Client: A phenylalanine on one helix of my target, a plasmid stabilization protein from Roseateles, lies against the first helix of a 94-residue minibinder.

The target sequence is: MNAEISREAFRDLHDILSRIEEDDPIAAERMQKEFFRKFRILECQPGLGTRTLNKGVRALPVKRNYRVLYQSPPPRLIIRRVIHVARHWPEAALPGDADQ

The starting binder is: DPNSPLSPPEQKRAFMELYDYQQGVLDVALARLRARLGLDPDDDEDDENAPPAVIALKRRAMRASRASMKYFFDNGGSEAALQEAKRRFAAALQ

Backbone model:
């Protein structure tokens, strides 16, 4: 099964990687490898991501800040969007989080 | 026909092929650079330890990757566009 990418998802990736590269080209290169590594994992394990509220759409995390939104209607795997999740408060500031 | 646009599914699959090609070219270029610097050609340095030449090559590759992939999509994702995108990426790393 080969991953397909929508034009919208490609544009999402392009914009994300461009922004990272401006500050840190090594981090941008590592992030690109991580996205494509996750795409290859999905080709073998399309059920790996969690279901979303949108029927047929799953989300797979990529590091802390990104999620890949995809569909896998057999025999296809389609990367639909790559999104930046909202920044969370630092974990040390959350109530009840001292044990982990 | 290499000049006909790929259908939407074939066009989308070709982006993974373009990425794989780019990684192969970059891996070779990095190994050669590291060897010239007296480093392990397979060593992926931490950010704080990366030589300036390695940083510059990775920046150049990232910019070339985005440009060549954009070219591919902007030119209808045809087989000819794929081969030209590959050529453009390789030329940018020379």
């Amino acid at each position: 099964m080969n991953a397909e990418i929508s034009r919208e998802a490609f544009r999402d990736l392009h914009d994300i990687l461009s922004r990272i590269e401006e500050d840190d080209p090594i981090a941008a290169e590592r992030m690109q490898k991580e996205f494509f590594r996750k795409f290859r994992i999905l080709e073998c394990q399309p059920g790996l991501g969690t279901r979303t509220l949108n029927k047929g759409v799953r989300a797979l995390p990529v590091k802390r800040n990104y999620r890949v939104l995809y569909q896998s209607p057999p025999p296809r795997l389609i990367i639909r969007r790559v999104i930046h999740v909202a920044r969370h408060w630092p974990e040390a500031a959350l109530p009840g989080d001292a044990d982990q | 026909d290499p000049n006909s646009p790929l259908s939407p599914p074939e066009q989308k699959r070709a982006f993974m092929e373009l990425y794989d090609y780019q990684q192969g070219v970059l891996d070779v270029a990095l190994a050669r650079l590291r060897a010239r610097l007296g480093l392990d050609p397979d060593d992926d340095e931490d950010d704080e330890n990366a030589p300036p030449a390695v940083i510059a090559l990775k920046r150049r590759a990232m910019r070339a990757s985005r440009a060549s992939m954009k070219y591919f999509f902007d030119n209808g994702g045809s087989e000819a566009a794929l081969q030209e995108a590959k050529r453009r990426f390789a030329a940018a790393l020379q």

Consultant: That is target Phe36. The binder's first helix also reaches a target strand at Glu4 and Ile5, while its second runs along target Phe10, Glu21 and Gln32. Every structure and binding outcome here is computed, not measured. Each mutant is compared with the reference, the best design so far, and mutations always refer to the binder.

Client: Binder Met62, in the second helix, rests against target Leu17, Ala28, Glu29 and Gln32. After p.Met62Arg, how well does it bind?

Consultant: Far less well, by prediction, so the reference stays. No reliable pose emerges. Arginine probably fits poorly because it brings a charge into a partly nonpolar patch.

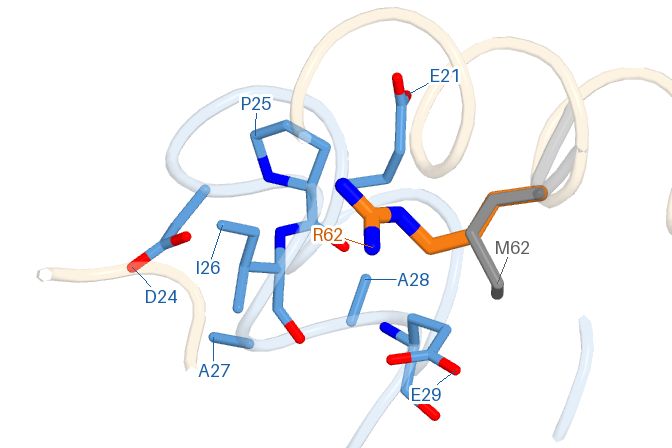
The p.Met62Arg mutant is laid onto the earlier pose near target Ala28 and Glu29, with the old side chain gray, the new one orange and target residues blue. Here and below, any dashes link polar atoms that lie close in one sampled model; the discussion ignores those that don't recur across predictions.

Client: Binder Tyr19, in the first helix, touches target Gln32, Phe36 and Arg40. Is p.Tyr19Arg a gain, loss or wash?

Consultant: A large predicted loss. The binder sits differently, with Arg19 hydrogen-bonding to target His14, Ser18 and Gln32, touching Leu17 and pairing with Glu21. These contacts apparently cannot replace the ring's original packing.

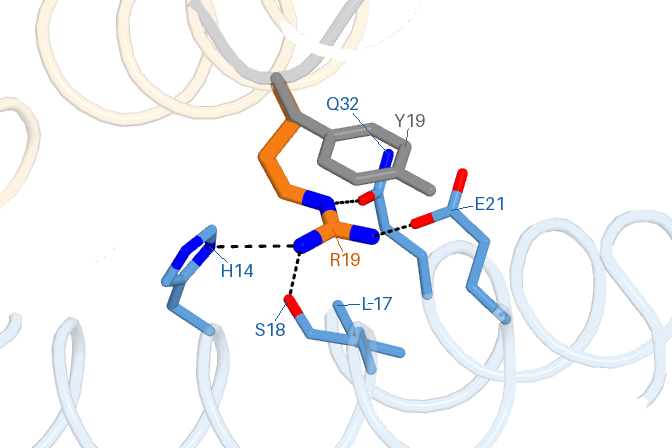
The p.Tyr19Arg site appears with target His14, Ser18, Glu21 and Gln32, the old binder laid onto the new pose.

Client: Does p.Tyr19Leu, removing that same ring, improve binding alongside p.Lys70Phe, where the second-helix lysine only grazes target Phe10?

Consultant: No, predicted binding is much worse, with no dependable placement. Leucine may be a poor substitute for a flat ring, though either mutation could be responsible.

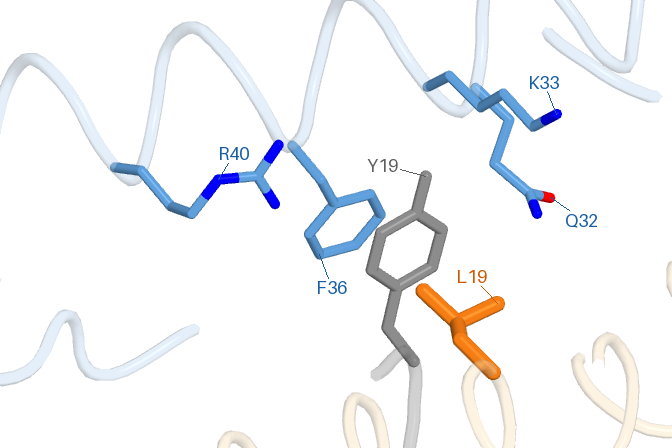
The p.Tyr19Leu site is shown with target Gln32, Phe36 and Arg40.

Client: Binder Met16, in the first helix, meets target Phe36, Phe39 and Arg40, and binder loop residue Glu45 brushes target Arg30. Does the mutant with p.Met16Leu and p.Glu45Phe hold on more tightly?

Consultant: Seemingly not; its modelled grip stays similar, and neither mutation is kept. Leu16 retains methionine's partners, plausibly as a similarly sized nonpolar residue, while Phe45 hardly reaches target Ile26.

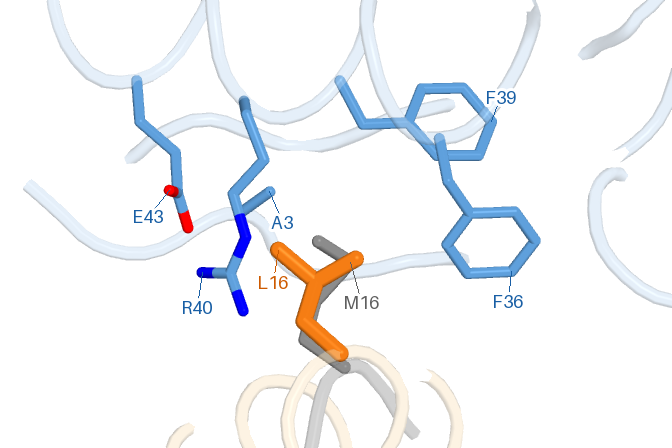
The p.Met16Leu site is shown with target Phe36, Phe39 and Arg40.

Client: Binder Arg63, in the second helix, forms a salt bridge with target Glu21. What happens to affinity with p.Arg63Ser plus p.Tyr19Lys, replacing the ring against target Phe36?

Consultant: Predicted affinity falls sharply, and the pose is uncertain. Every mutant lacking Tyr19 fares badly, which points to the missing ring without clearing the serine.

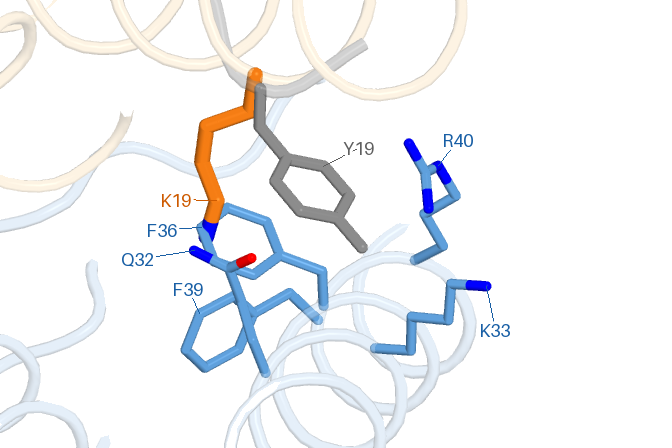
The p.Tyr19Lys mutant is laid onto the earlier pose beside target Gln32, Phe36 and Arg40.

Client: Binder Pro9, in the first helix, skims target Arg76. Binder Arg59, in the second, touches target Pro25 and holds Glu21 by a salt bridge and a hydrogen bond to its backbone. How is binding after p.Pro9Glu and p.Arg59Pro?

Consultant: Probably better, the predictions say, and this becomes the reference. Pro59 lies against target Pro25, Ile26 and Glu29, while Glu9 only grazes target Glu4 and Arg76. The pose shifts, and binder Lys12 gains a backbone-to-backbone hydrogen bond with target Ile5. That repositioning may help, but neither mutation can take sole credit.

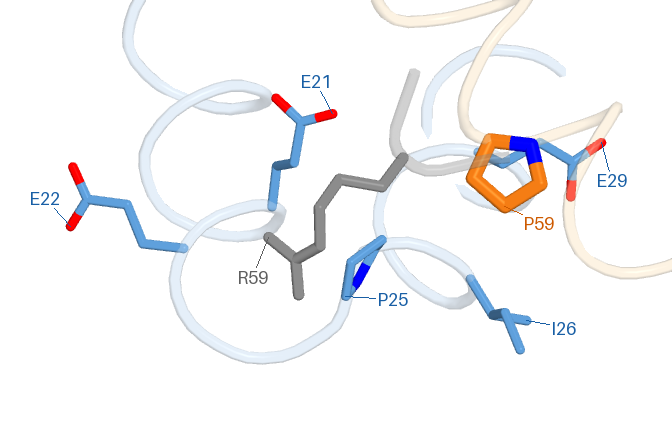
The p.Arg59Pro site is shown with target Glu21, Pro25, Ile26 and Glu29.

Client: In this reference, first-helix Arg13 leans on target Glu4. A quick check on p.Arg13Ile: gain, loss or wash?

Consultant: A large computed loss. Ile13 scarcely reaches target Ala3 and Glu4, and binder Ser65 and Arg66 lose their hydrogen bonds to target Gln32. A long, positive side chain near Glu4 may steady this pose.

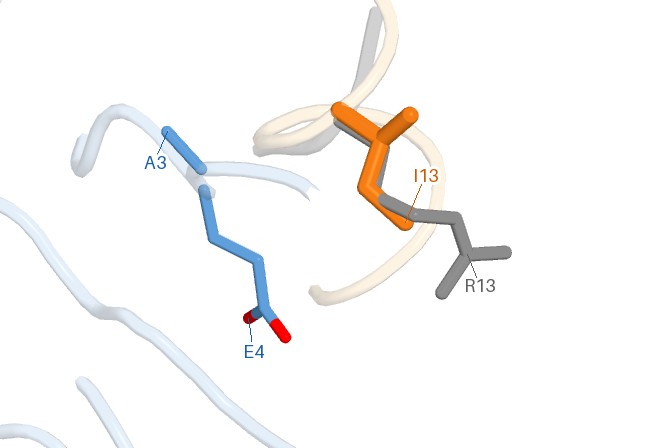
The p.Arg13Ile site is shown with target Ala3 and Glu4.

Client: Does p.Arg63Ala, giving up that residue's salt bridge to target Glu21, make the binder stick better?

Consultant: No, predicted binding stays roughly where it is, and the reference stands. Ala63 makes little contact with Glu21, while binder Met62 picks up target Leu17 and Ala28. The bridge appears dispensable.

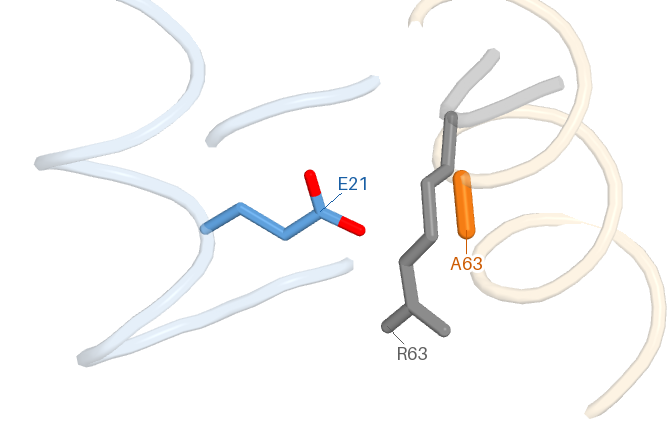
The p.Arg63Ala site is shown with target Glu21.

Client: Do p.Arg13Asn and p.Arg63Asn together tighten the hold, replacing the arginines at target Glu4 and Glu21?

Consultant: Seemingly not; the modelled grip loosens greatly, leaving no trustworthy pose. Since position 63 tolerates alanine and position 13 suffers with isoleucine, losing Arg13 is the likelier cause.

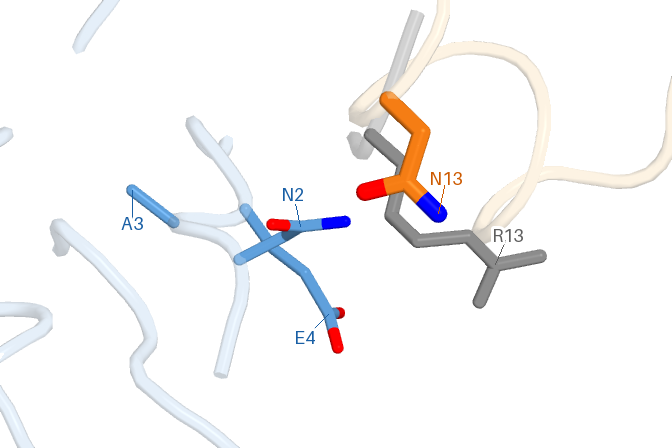
The p.Arg13Asn site is shown with target Asn2, Ala3 and Glu4.

Client: First-helix Lys12 lies along target Glu4, Ile5 and Ser6, near the like charge of target Arg76. Second-helix Met69 touches target Phe10 and Phe36. What do p.Lys12Met and p.Met69Arg do to affinity?

Consultant: Expected affinity falls steeply, with no convincing arrangement of the complex. Burying arginine's charge in that aromatic patch is a plausible cause, although the mutations are not separated.

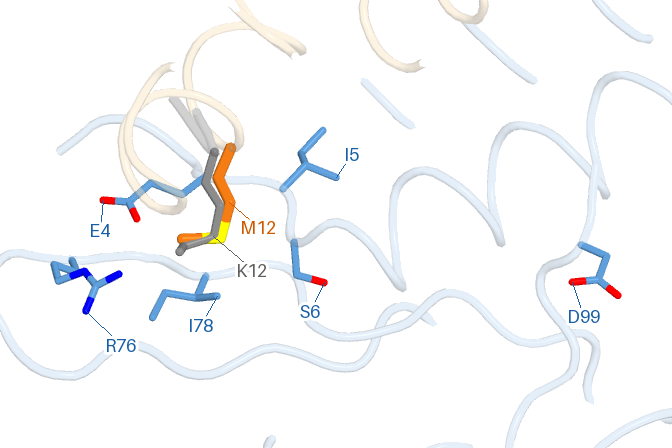
The p.Lys12Met site is shown with target Glu4, Ile5, Ser6 and Arg76.

Client: Second-helix Arg66 touches target Leu17, pairs with Glu21 and hydrogen-bonds to Gln32. How is binding after p.Arg66Leu, with p.Lys12Phe replacing the lysine along the target strand?

Consultant: It is predicted to be better, and both mutations enter the reference. Phe12 nestles against target Ala3, Glu4, Ile5, Glu43 and Ile79. Leu66 meets target His14, Leu17, Ser18 and Glu21, with a backbone hydrogen bond to His14. Added nonpolar packing and relief of repulsion near target Arg76 may both contribute, even as binder Arg13 leaves target Glu4.

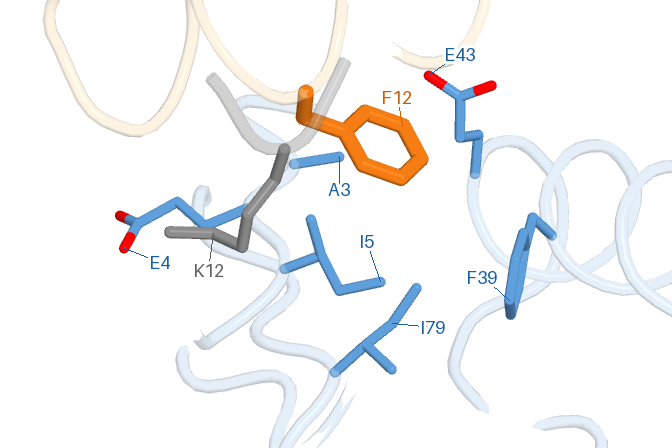
The p.Lys12Phe site appears with target Ile5, Glu43 and Ile79, the old binder laid onto the new pose.

Client: First-helix Pro8 now touches target Glu4. Is p.Pro8Tyr a gain, loss or wash?

Consultant: A predicted wash, so proline stays. Tyr8 touches the same glutamate, and its larger ring seems to find nothing extra.

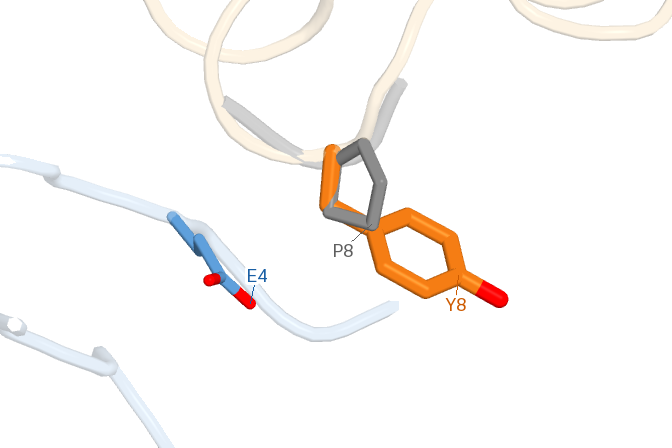
The p.Pro8Tyr site is shown with target Glu4.

Client: Binder Asp44, in a loop, has no lasting contact with the target. Does p.Asp44Glu improve binding?

Consultant: No, computed binding is about level, and aspartate stays. Glu44 also makes no stable contact, so lengthening the acid presumably matters little.

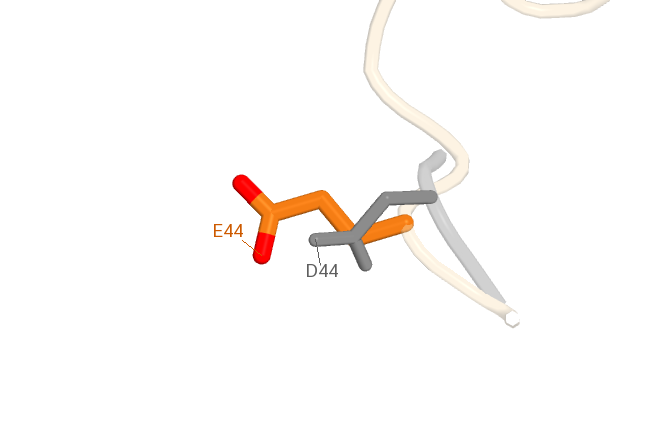
The p.Asp44Glu site is shown, with no target residue near enough to draw.

Client: Binder Glu9 now touches target Asn2, and binder Met62 meets target Ala28, Glu29 and Gln32. Does the mutant with p.Glu9Pro and p.Met62Leu hold tighter?

Consultant: Seemingly not; its predicted grip is similar, and the reference is unchanged. Pro9 touches target Asn2 and Glu4. Leu62 keeps methionine's partners and adds target Glu21, while binder Leu66 loses target His14 and Glu21. Unlike arginine, leucine probably preserves the nonpolar fit at position 62.

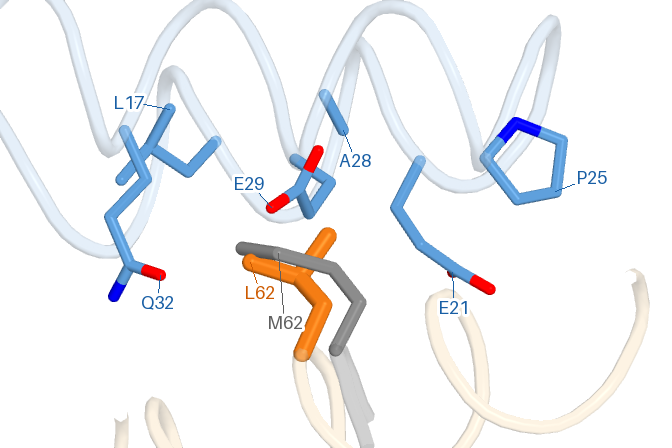
The p.Met62Leu site is shown with target Glu21, Ala28, Glu29 and Gln32.

Client: Binder Pro59 now touches only target Pro25. What happens to affinity when p.Pro59Arg restores the starting residue?

Consultant: Predicted affinity rises, making this the reference. Arg59 keeps target Pro25 and regains the salt bridge to Glu21 and the hydrogen bond to its backbone, which likely explains the gain. Binder Gln11 also hydrogen-bonds to target Arg7. The earlier improvement with proline may therefore reflect its partner mutation or different surroundings.

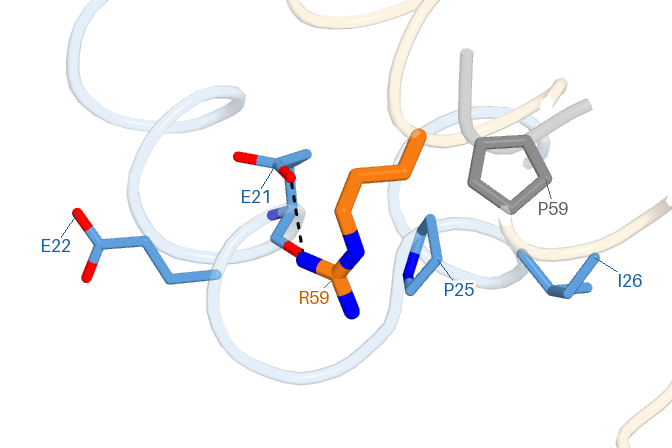
The p.Pro59Arg site is shown with target Glu21 and Pro25.

Client: First-helix Phe15 contacts target Ile5, Phe10 and Phe36, and neighbouring Met16 covers target Phe36, Phe39 and Arg40. How is binding after p.Phe15Leu and p.Met16Gln?

Consultant: Probably about as good, by prediction, and neither is kept. Leu15 retains target Phe10 and Phe36, while Gln16 makes only glancing contacts. Binder Phe12 now reaches target Phe39, which may compensate.

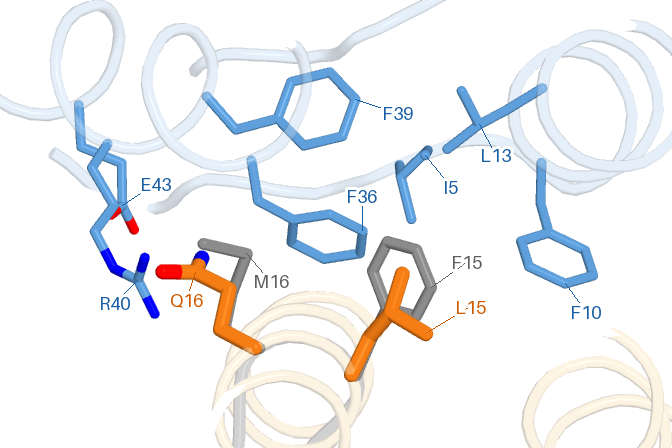
The p.Phe15Leu and p.Met16Gln sites are shown with target Phe10, Phe36, Phe39 and Arg40.

Client: Binder Glu9 rests on target Asn2, and binder Phe12 by target Ile5, Glu43 and Ile79. Is p.Glu9Ala with p.Phe12Tyr a gain, loss or wash?

Consultant: A computed wash, so the reference holds. Ala9 just skims the target strand. Tyr12 hydrogen-bonds to target Glu43 but loses Ile79, perhaps an even trade.

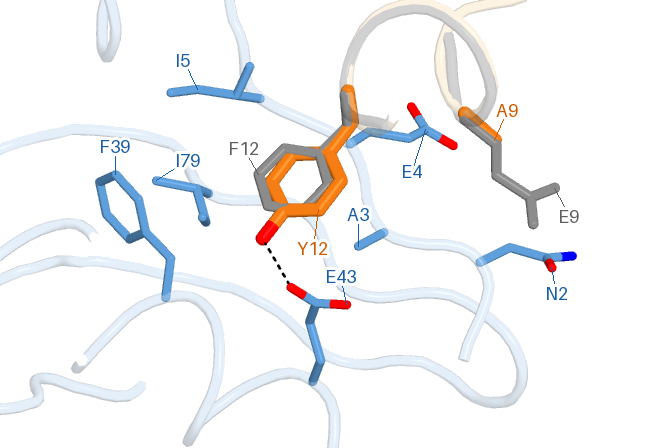
The p.Phe12Tyr and p.Glu9Ala sites are shown with target Asn2, Ile5, Glu43 and Ile79.

Client: Does the binder stick better with p.Glu9Phe, at that contact with target Asn2, and p.Arg63Lys, at the salt bridge to target Glu21?

Consultant: No, expected binding hardly moves. Phe9 still touches Asn2, and Lys63 touches Glu21 without the bridge, again suggesting that these positions are tolerant.

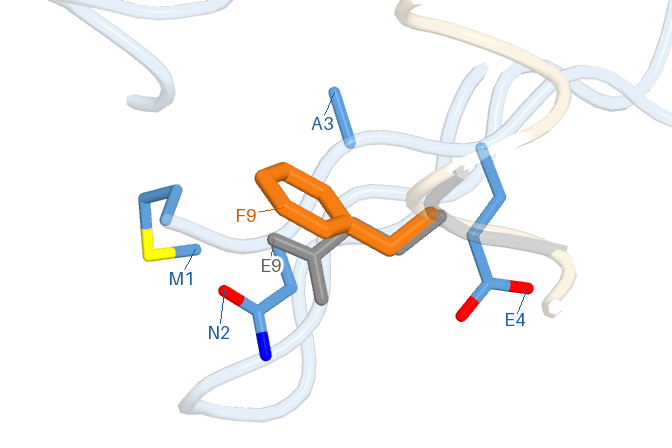
The p.Glu9Phe site is shown with target Asn2, Ala3 and Glu4.

Client: Which design ranks best overall?

Consultant: The reference carrying p.Pro9Glu, p.Lys12Phe and p.Arg66Leu, with Arg59 restored. It is predicted to bind far better than the start, with a confidently modelled interface.

Its sequence is: DPNSPLSPEEQFRAFMELYDYQQGVLDVALARLRARLGLDPDDDEDDENAPPAVIALKRRAMRASLASMKYFFDNGGSEAALQEAKRRFAAALQ

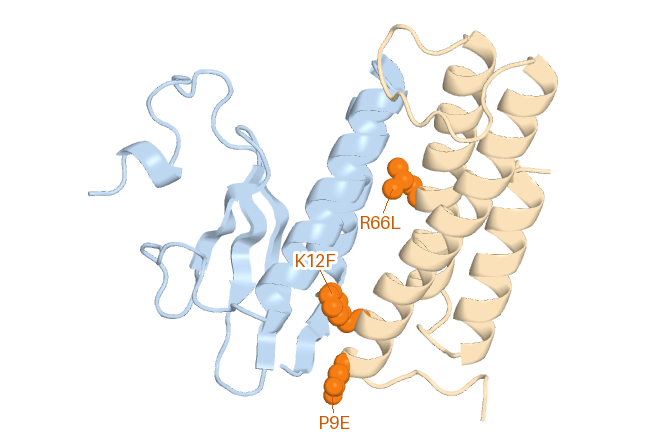
The final complex shows the target in pale blue and the binder in pale orange, with side chains that differ from the start as orange spheres.

Client: What does this target want from a binder?

Consultant: The predictions favor nonpolar packing from both helices, with polar anchors alongside. On the binder's first helix, they favor an aromatic ring at position 12 against the target strand, and Tyr19 against target Phe36. On the second, they favor Arg59 paired with target Glu21, methionine or leucine at 62, Leu66 beside target Leu17, and Met69 against target Phe10 and Phe36. The evidence for Phe12 and Leu66 is joint, and that for Met69 also comes from a double mutant.

Binder positions 8, 9, 15, 16, 44, 45 and 63 accept some substitutions with little predicted change. The predictions argue against replacing Tyr19, putting arginine at 62 or probably 69, and removing Arg13 in a pose where it rests on target Glu4.